The target was a DUF4280 domain-containing protein from Flavobacteriales.

Target sequence: MSQHITDTTQLKCDKGTSPTPLTVTSQSFMSIDGKLQATEEDKQLNTNIKPFGMCSVLRSSCTPAPIKWDNTSDFKIEDKKELLDSSTCQCSVGGQISVVKSAQNFVEE

Starting minibinder: SSPVLQRAHQHKARIDEIQKKAPNVSAGDIRILENILADLQEMEKKHPKYARLARDMIKFLKLILRALKRGRPARINMNPPHD

Modelled complex:
């Protein structure tokens, strides 16, 4: 069972040194336990996805370059696919962004 | 403002009230939510301007109903637009 993810969900990059929290800006209609549900549009540098410390590919500070969220839910909010704790986002620098752990355990699919 | 949008806000308020009762939600509370679901399904069919809102509320109410019928909270808040 995959859990929906929300604002404050910790993300990691397999080429980065530090996890960072997701910020949700794509919708304000639905929240779980007071935290907005993330969607596939929550993929903007620094707005939604923040640097993961140092990048082993760049050999310098992380500059996330998210392409798109994959393994998204068929559930949609305002026609945007929701994200799950199994969702991933490829970085064009070469890393894979993934979820450490969902910040909520009330809603799963 | 629209009476249809006002009805959506009334449904949100009642759904919120019933969710607060978890895990002690009654069979009567479940019946109220199922009546709300039917009303939202009618709203989706009859009111094209609000069909996306109704569709989204239906989806999340179904998730709420599933959790509540299992004796679990869902803690899903839906926030219909104003105006």
């Amino acid at each position: 069972m995959s859990q929906h993810i929300t604002d404050t969900t910790q993300l990691k990059c397999d080429k980065g040194t530090s996890p960072t929290p997701l910020t949700v800006t794509s919708q304000s209609f639905m929240s779980i336990d007071g935290k907005l549900q993330a969607t596939e549009e929550d993929k903007q540098l620094n707005t939604n996805i923040k640097p993961f410390g140092m990048c082993s590919v760049l050999r310098s500070s992380c500059t996330p370059a998210p392409i798109k969220w994959d393994n998204t839910s068929d559930f949609k909010i305002e026609d945007k696919k929701e994200l799950l704790d199994s969702s991933t986002c490829q970085c064009s620098v070469g890393g894979q962004i993934s979820v450490v752990k969902s910040a909520q355990n009330f809603v799963e699919e | 403002s629209s009476p249809v949008l006002q009805r959506a806000h009334q449904h949100k308020a009642r759904i919120d009230e019933i969710q607060k009762k978890a895990p002690n939600v009654s069979a009567g509370d479940i019946r109220i939510l199922e009546n709300i679901l039917a009303d939202l399904q009618e709203m989706e069919k009859k009111h094209p301007k609000y069909a996306r809102l109704a569709r989204d509320m239906i989806k999340f109410l179904k998730l709420i109903l599933r959790a509540l019928k299992r004796g679990r909270p869902a803690r899903i808040n839906m926030n219909p637009p104003h105006d």

Every structure and binding effect below came from a prediction model, so each is an informed guess rather than a measurement.

## Mutant 1: P80->L

P80, in a binder loop, only grazed the target's F29. Swapping it for leucine left predicted binding about the same. The leucine settled against F29, but binder M57 lost its contact with that ring, perhaps an even trade. The starting sequence remained the working design.

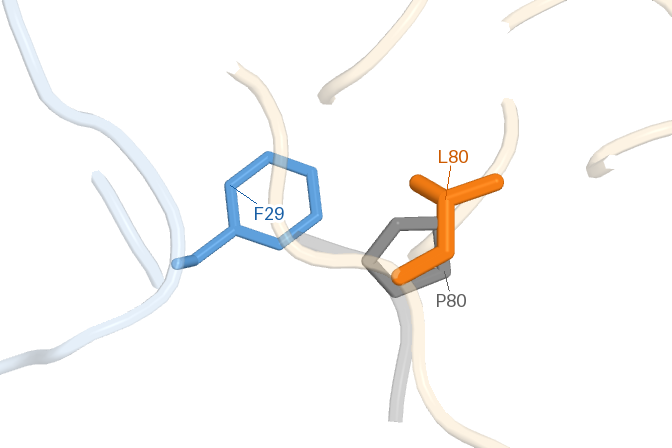
P80->L beside target F29, with the old side chain in gray, the new one in orange and the target's residues in blue. Dashes in these pictures mark polar contacts in a single prediction; the text follows the consensus of the predictions, so the two can differ.

## Mutant 2: I76->F

On the binder's strand, I76 nestled against target M30 and V107. Phenylalanine here was predicted to diminish binding sharply, and the mutant could not be placed reliably on the target. A rigid ring was probably too bulky for this hydrophobic spot.

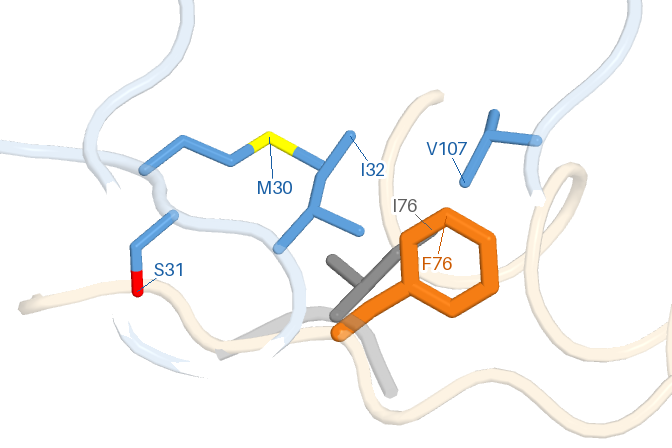
I76->F among target M30, S31, I32 and V107.

## Mutant 3: N79->M

Binder loop residue N79 lay against target F29, and their backbones shared a hydrogen bond. With methionine, predicted binding was greatly diminished. Both local contacts survived, but binder L53, M57 and F60 all left F29, while K59 and L63 found new partners. The substitution may have shifted how the binder's third helix sat.

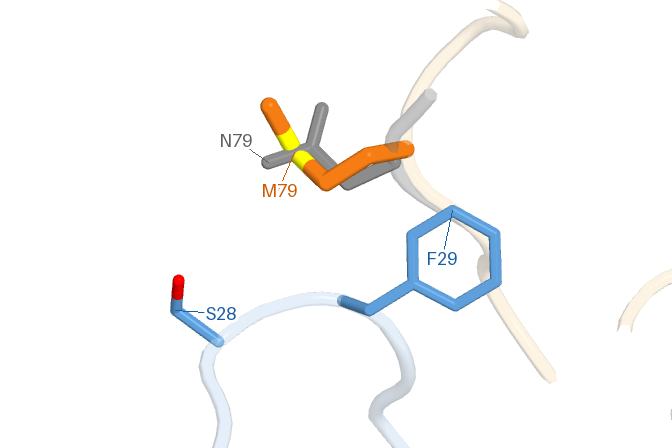
N79->M next to target S28 and F29.

## Mutant 4: D56->M

From the binder's third helix, D56 touched target F29 and hydrogen-bonded to the backbone of E78. Methionine was predicted to diminish binding severely, and no trustworthy arrangement of the complex emerged. Its greasy side chain was presumably a poor partner for the polar backbone there.

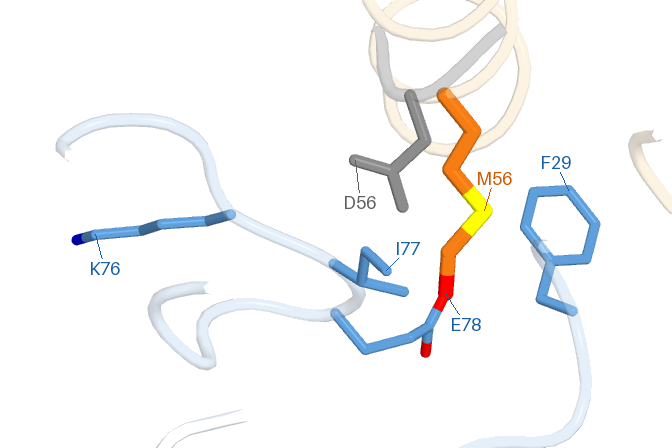
D56->M with target F29, K76, I77 and E78.

## Mutant 5: R52->H and P80->E

The binder's helical R52 leaned on target E78 and formed a salt bridge with D79, while its P80 brushed target F29. Together, these substitutions were predicted to diminish binding greatly. H52 held no lasting contact, E80 hardly reached F29, and binder L53, M57 and F60 lost that ring. Removing a positive charge near an acidic loop plausibly hurt, though neither change was tested alone.

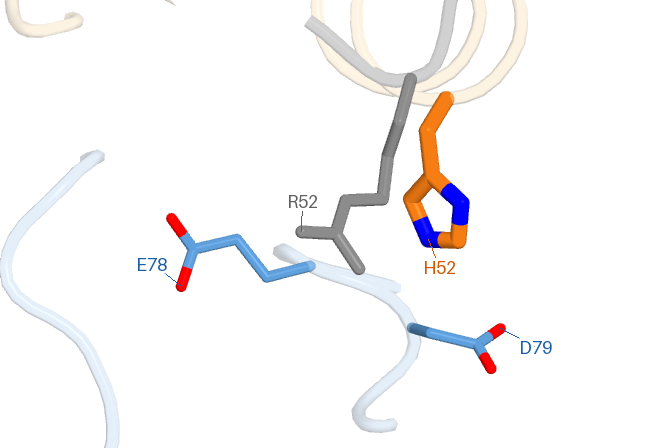
R52->H near target E78 and D79.

## Mutant 6: A67->Q and N77->T

A67, on the binder's third helix, had no regular partner, and strand residue N77 paired backbone to backbone with target S31. This combination was predicted to boost binding and became the working design. Q67 added a hydrogen bond to the backbone of target F106, while T77 kept the S31 pairing. Glutamine's reach, threonine's preference for strands, or both could have helped.

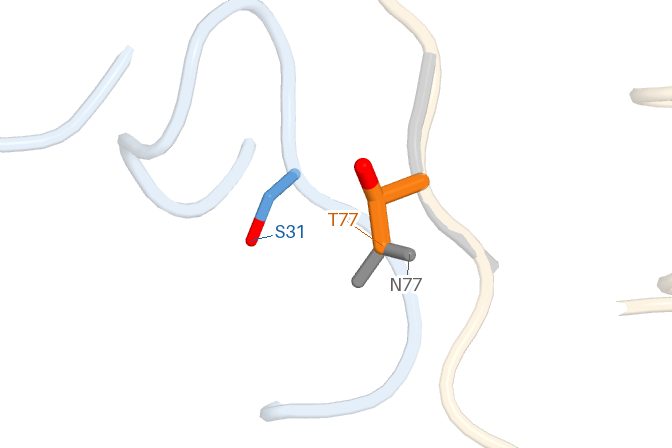
N77->T alongside target S31.

## Mutant 7: T77->L and M78->Y

On the binder's strand, T77 paired with target S31 and M78 rested on target F29. The double substitution diminished predicted binding. L77 preserved the pairing and Y78 touched both F29 and M30, but binder L53, D56 and M57 came off F29. The larger tyrosine may have displaced the helix, although leucine could share the blame.

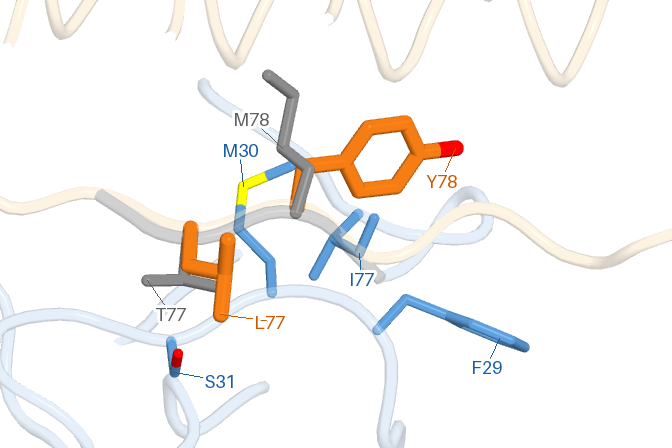
T77->L and M78->Y with target F29, M30, S31 and I77.

## Mutant 8: D56->A

In the working design, D56 still lay against target F29. Trimming it to alanine was predicted to diminish binding steeply, leaving the binder's placement uncertain. Both a small and a long nonpolar side chain had now fared badly, which suggested that polarity mattered here.

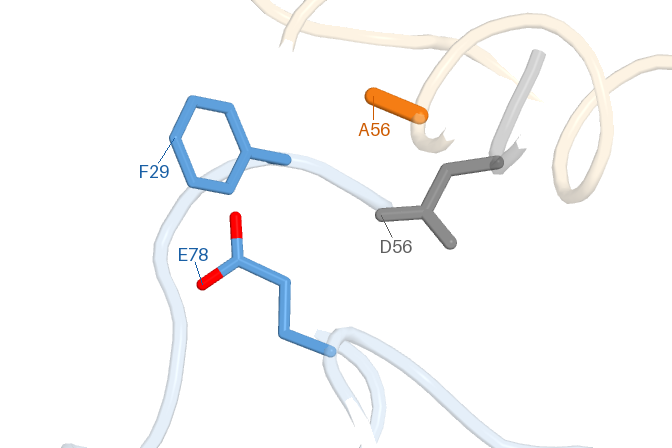
D56->A near target F29 and E78.

## Mutant 9: K59->H

K59, on the binder's third helix, donated a hydrogen bond to the backbone of target K76. Histidine made little difference to predicted binding and was not kept. It gave up that bond and lay against target F75 instead, apparently a contact of similar worth.

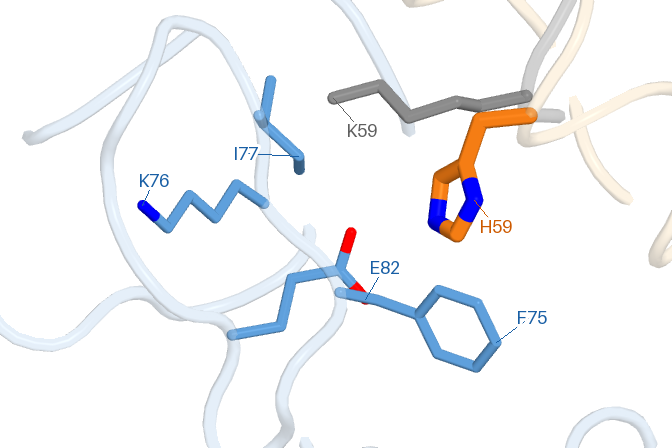
K59->H with target F75, K76, I77 and E82.

## Mutant 10: F60->I

The binder's helical F60 pressed against target F29, M30, I77 and E82. Isoleucine was predicted to boost binding, and it joined the working design. I60 kept the hydrophobic partners without touching the charged E82, and binder D56 gained target I77. The smaller side chain may have fitted more comfortably, even though F29 lost its contact with binder M57 and its hydrogen bond with N79.

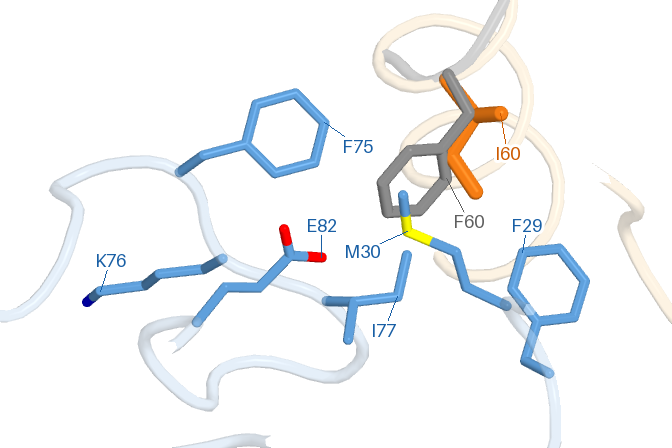
F60->I amid target F29, M30, I77 and E82.

## Mutant 11: R72->M

Binder loop residue R72 formed a salt bridge with target E108. Predicted binding was essentially unchanged with methionine, so arginine stayed. M72 found no stable partner, and binder L63 slipped off target V107. The bridge seemed to be worth little by itself, as is common on protein surfaces.

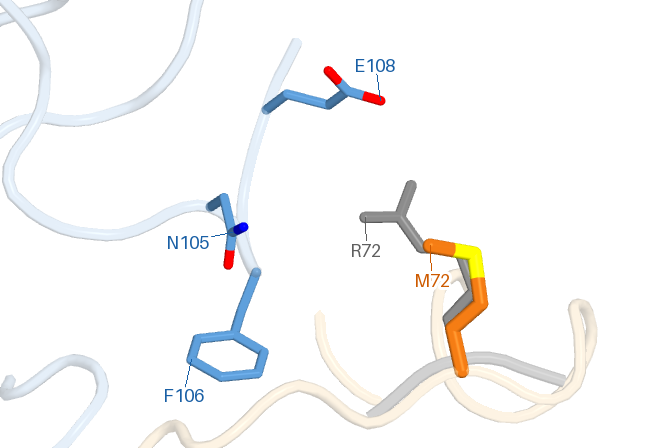
R72->M beside target N105, F106 and E108.

## Mutant 12: R66->E and R72->F

The binder's helical R66 skimmed target E108 and E109, while its R72 bridged to E108. Replacing both was predicted to diminish binding heavily. Neither new residue engaged the target consistently, and binder L63 and P73 lost target V107 and F106, respectively. Since R72 had tolerated methionine, repulsion between E66 and the target's acidic tail was a reasonable suspect, but F72 could also have contributed.

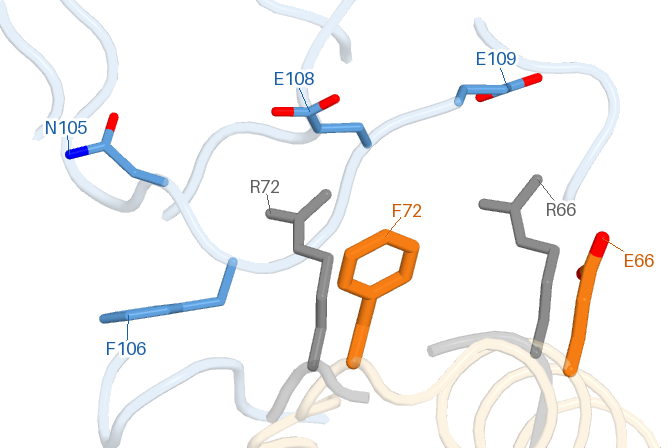
R66->E and R72->F near target N105, F106, E108 and E109.

## Mutant 13: R75->N and I76->T

Binder loop residue R75 held target D33 through a salt bridge and a backbone hydrogen bond, and also lay against F106. Its neighbor I76 touched target M30 and V107. Predicted binding was drastically diminished in this mutant, which had no dependable bound position. Losing a charge pair and a hydrophobic anchor together was probably too much, though their shares could not be separated.

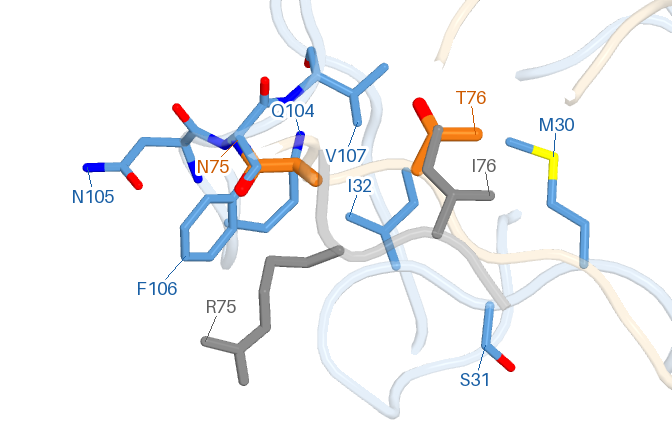
R75->N and I76->T laid onto the earlier design's pose, near target M30, I32, F106 and V107.

## Mutant 14: K59->N

By this point, binder K59 rested against target F75. Asparagine was predicted to boost binding and was carried forward. N59 hydrogen-bonded to the backbone of target K76. Binder R52 and D56 also gained packing with target E78, and M57 returned to target F29, though L63 left target V107. A short polar side chain may have drawn the helix closer.

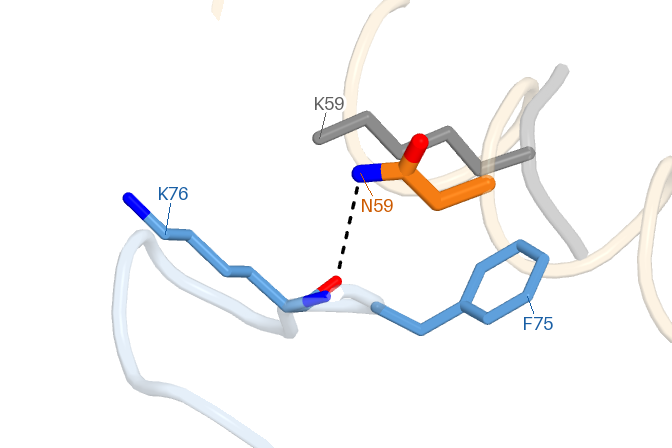
K59->N next to target F75 and K76.

## Mutant 15: L63->F

L63, on the binder's third helix, touched target H4 and F75. Enlarging it to phenylalanine diminished predicted binding. The ring kept both partners and added target V107, but binder N59 lost its bond to target K76, and I60 lost target I77. The extra bulk seemingly unsettled its neighbors along the helix.

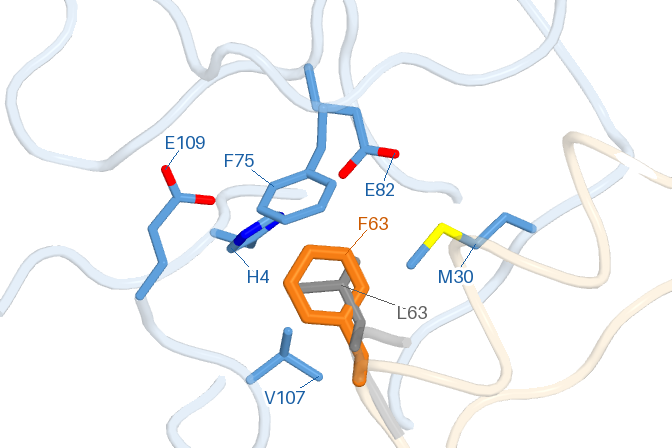
L63->F among target H4, M30, F75 and V107.

## Mutant 16: R66->Y

Binder R66 now leaned on target F75. With tyrosine, predicted binding held roughly level, and the working design stayed as it was. Y66 touched target M1 instead, while binder R70 bridged to target E108 and L63 regained target V107, possibly making up for the lost contact.

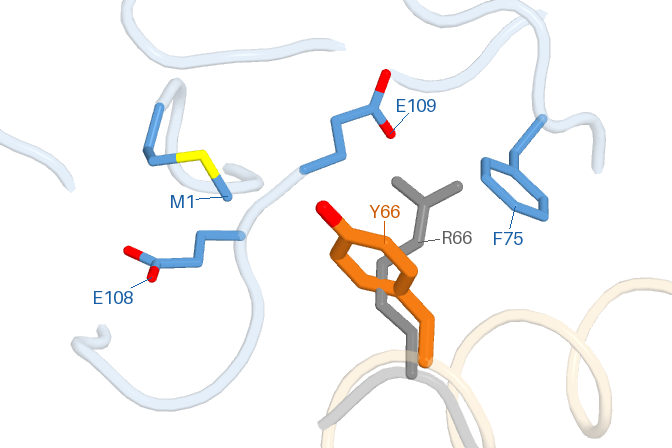
R66->Y with target M1, F75, E108 and E109.

## Mutant 17: D56->K and Q67->Y

Binder D56 touched target F29, I77 and E78 and hydrogen-bonded to the E78 backbone. Farther along the helix, Q67 met target V107 and the backbone of E108. The pair of substitutions was predicted to diminish binding. Y67 kept glutamine's contacts, while K56 traded the backbone bond for a salt bridge with E78, and binder R52, N59 and I60 each lost a contact. Lysine, though polar, may have been too long, but its effect was not isolated.

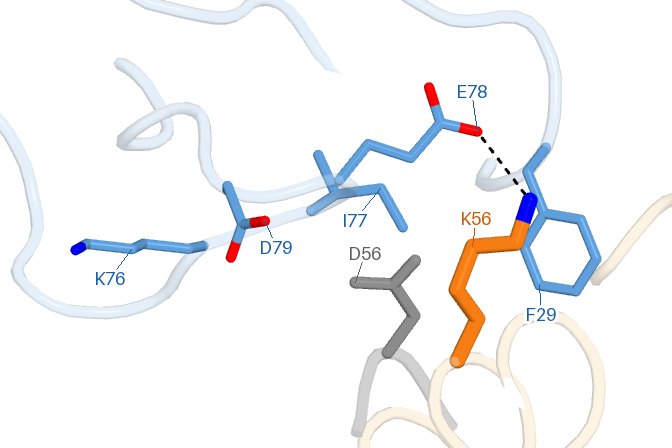
D56->K beside target F29, I77, E78 and D79.

## The final design

The best design was mutant 14, which carried K59->N, F60->I, A67->Q and N77->T. Together, these substitutions were predicted to boost binding greatly over the start, with a confidently modelled interface.

Final sequence: SSPVLQRAHQHKARIDEIQKKAPNVSAGDIRILENILADLQEMEKKHPKYARLARDMINILKLILRQLKRGRPARITMNPPHD

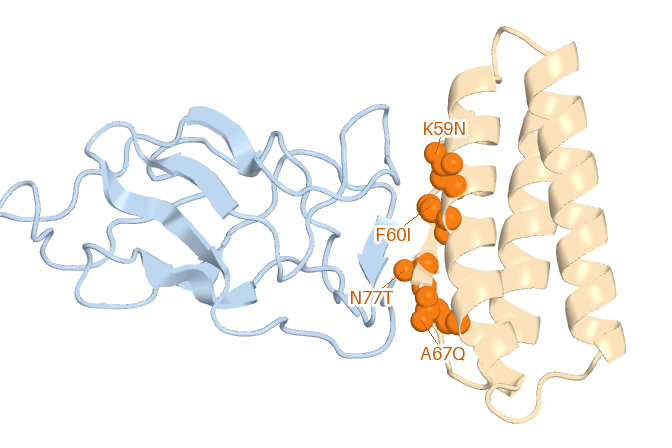
The whole final complex, with the target in pale blue, the binder in pale orange and side chains that differ from the start as orange spheres.

## What this target wants

The predictions favored a binder that covered the target's hydrophobic F29, M30 and I77 with a helix and a strand. On the helix, L53, M57 and I60 supplied the nonpolar surface, and aliphatic residues outperformed phenylalanine at positions 60 and 63. The short polar D56 and N59 reached the target backbone at E78 and K76, while binder Q67 reached it at E108.

In and around the binder's strand, R75, T77 and N79 paired with the backbones of target D33, S31 and F29, respectively. R75 added a salt bridge, and I76 provided a branched hydrophobic anchor against target M30 and V107. Binder positions 66, 72 and 80 each tolerated an uncharged replacement.

The predictions argued against an aromatic ring at binder position 76, nonpolar residues at 56 and methionine at 79. Less certainly, because the evidence came from double mutants, they favored keeping arginine at 52 and 75 and avoiding a negative charge at 66. Throughout, an extra contact tended not to improve predicted binding when it cost the helix its existing ones.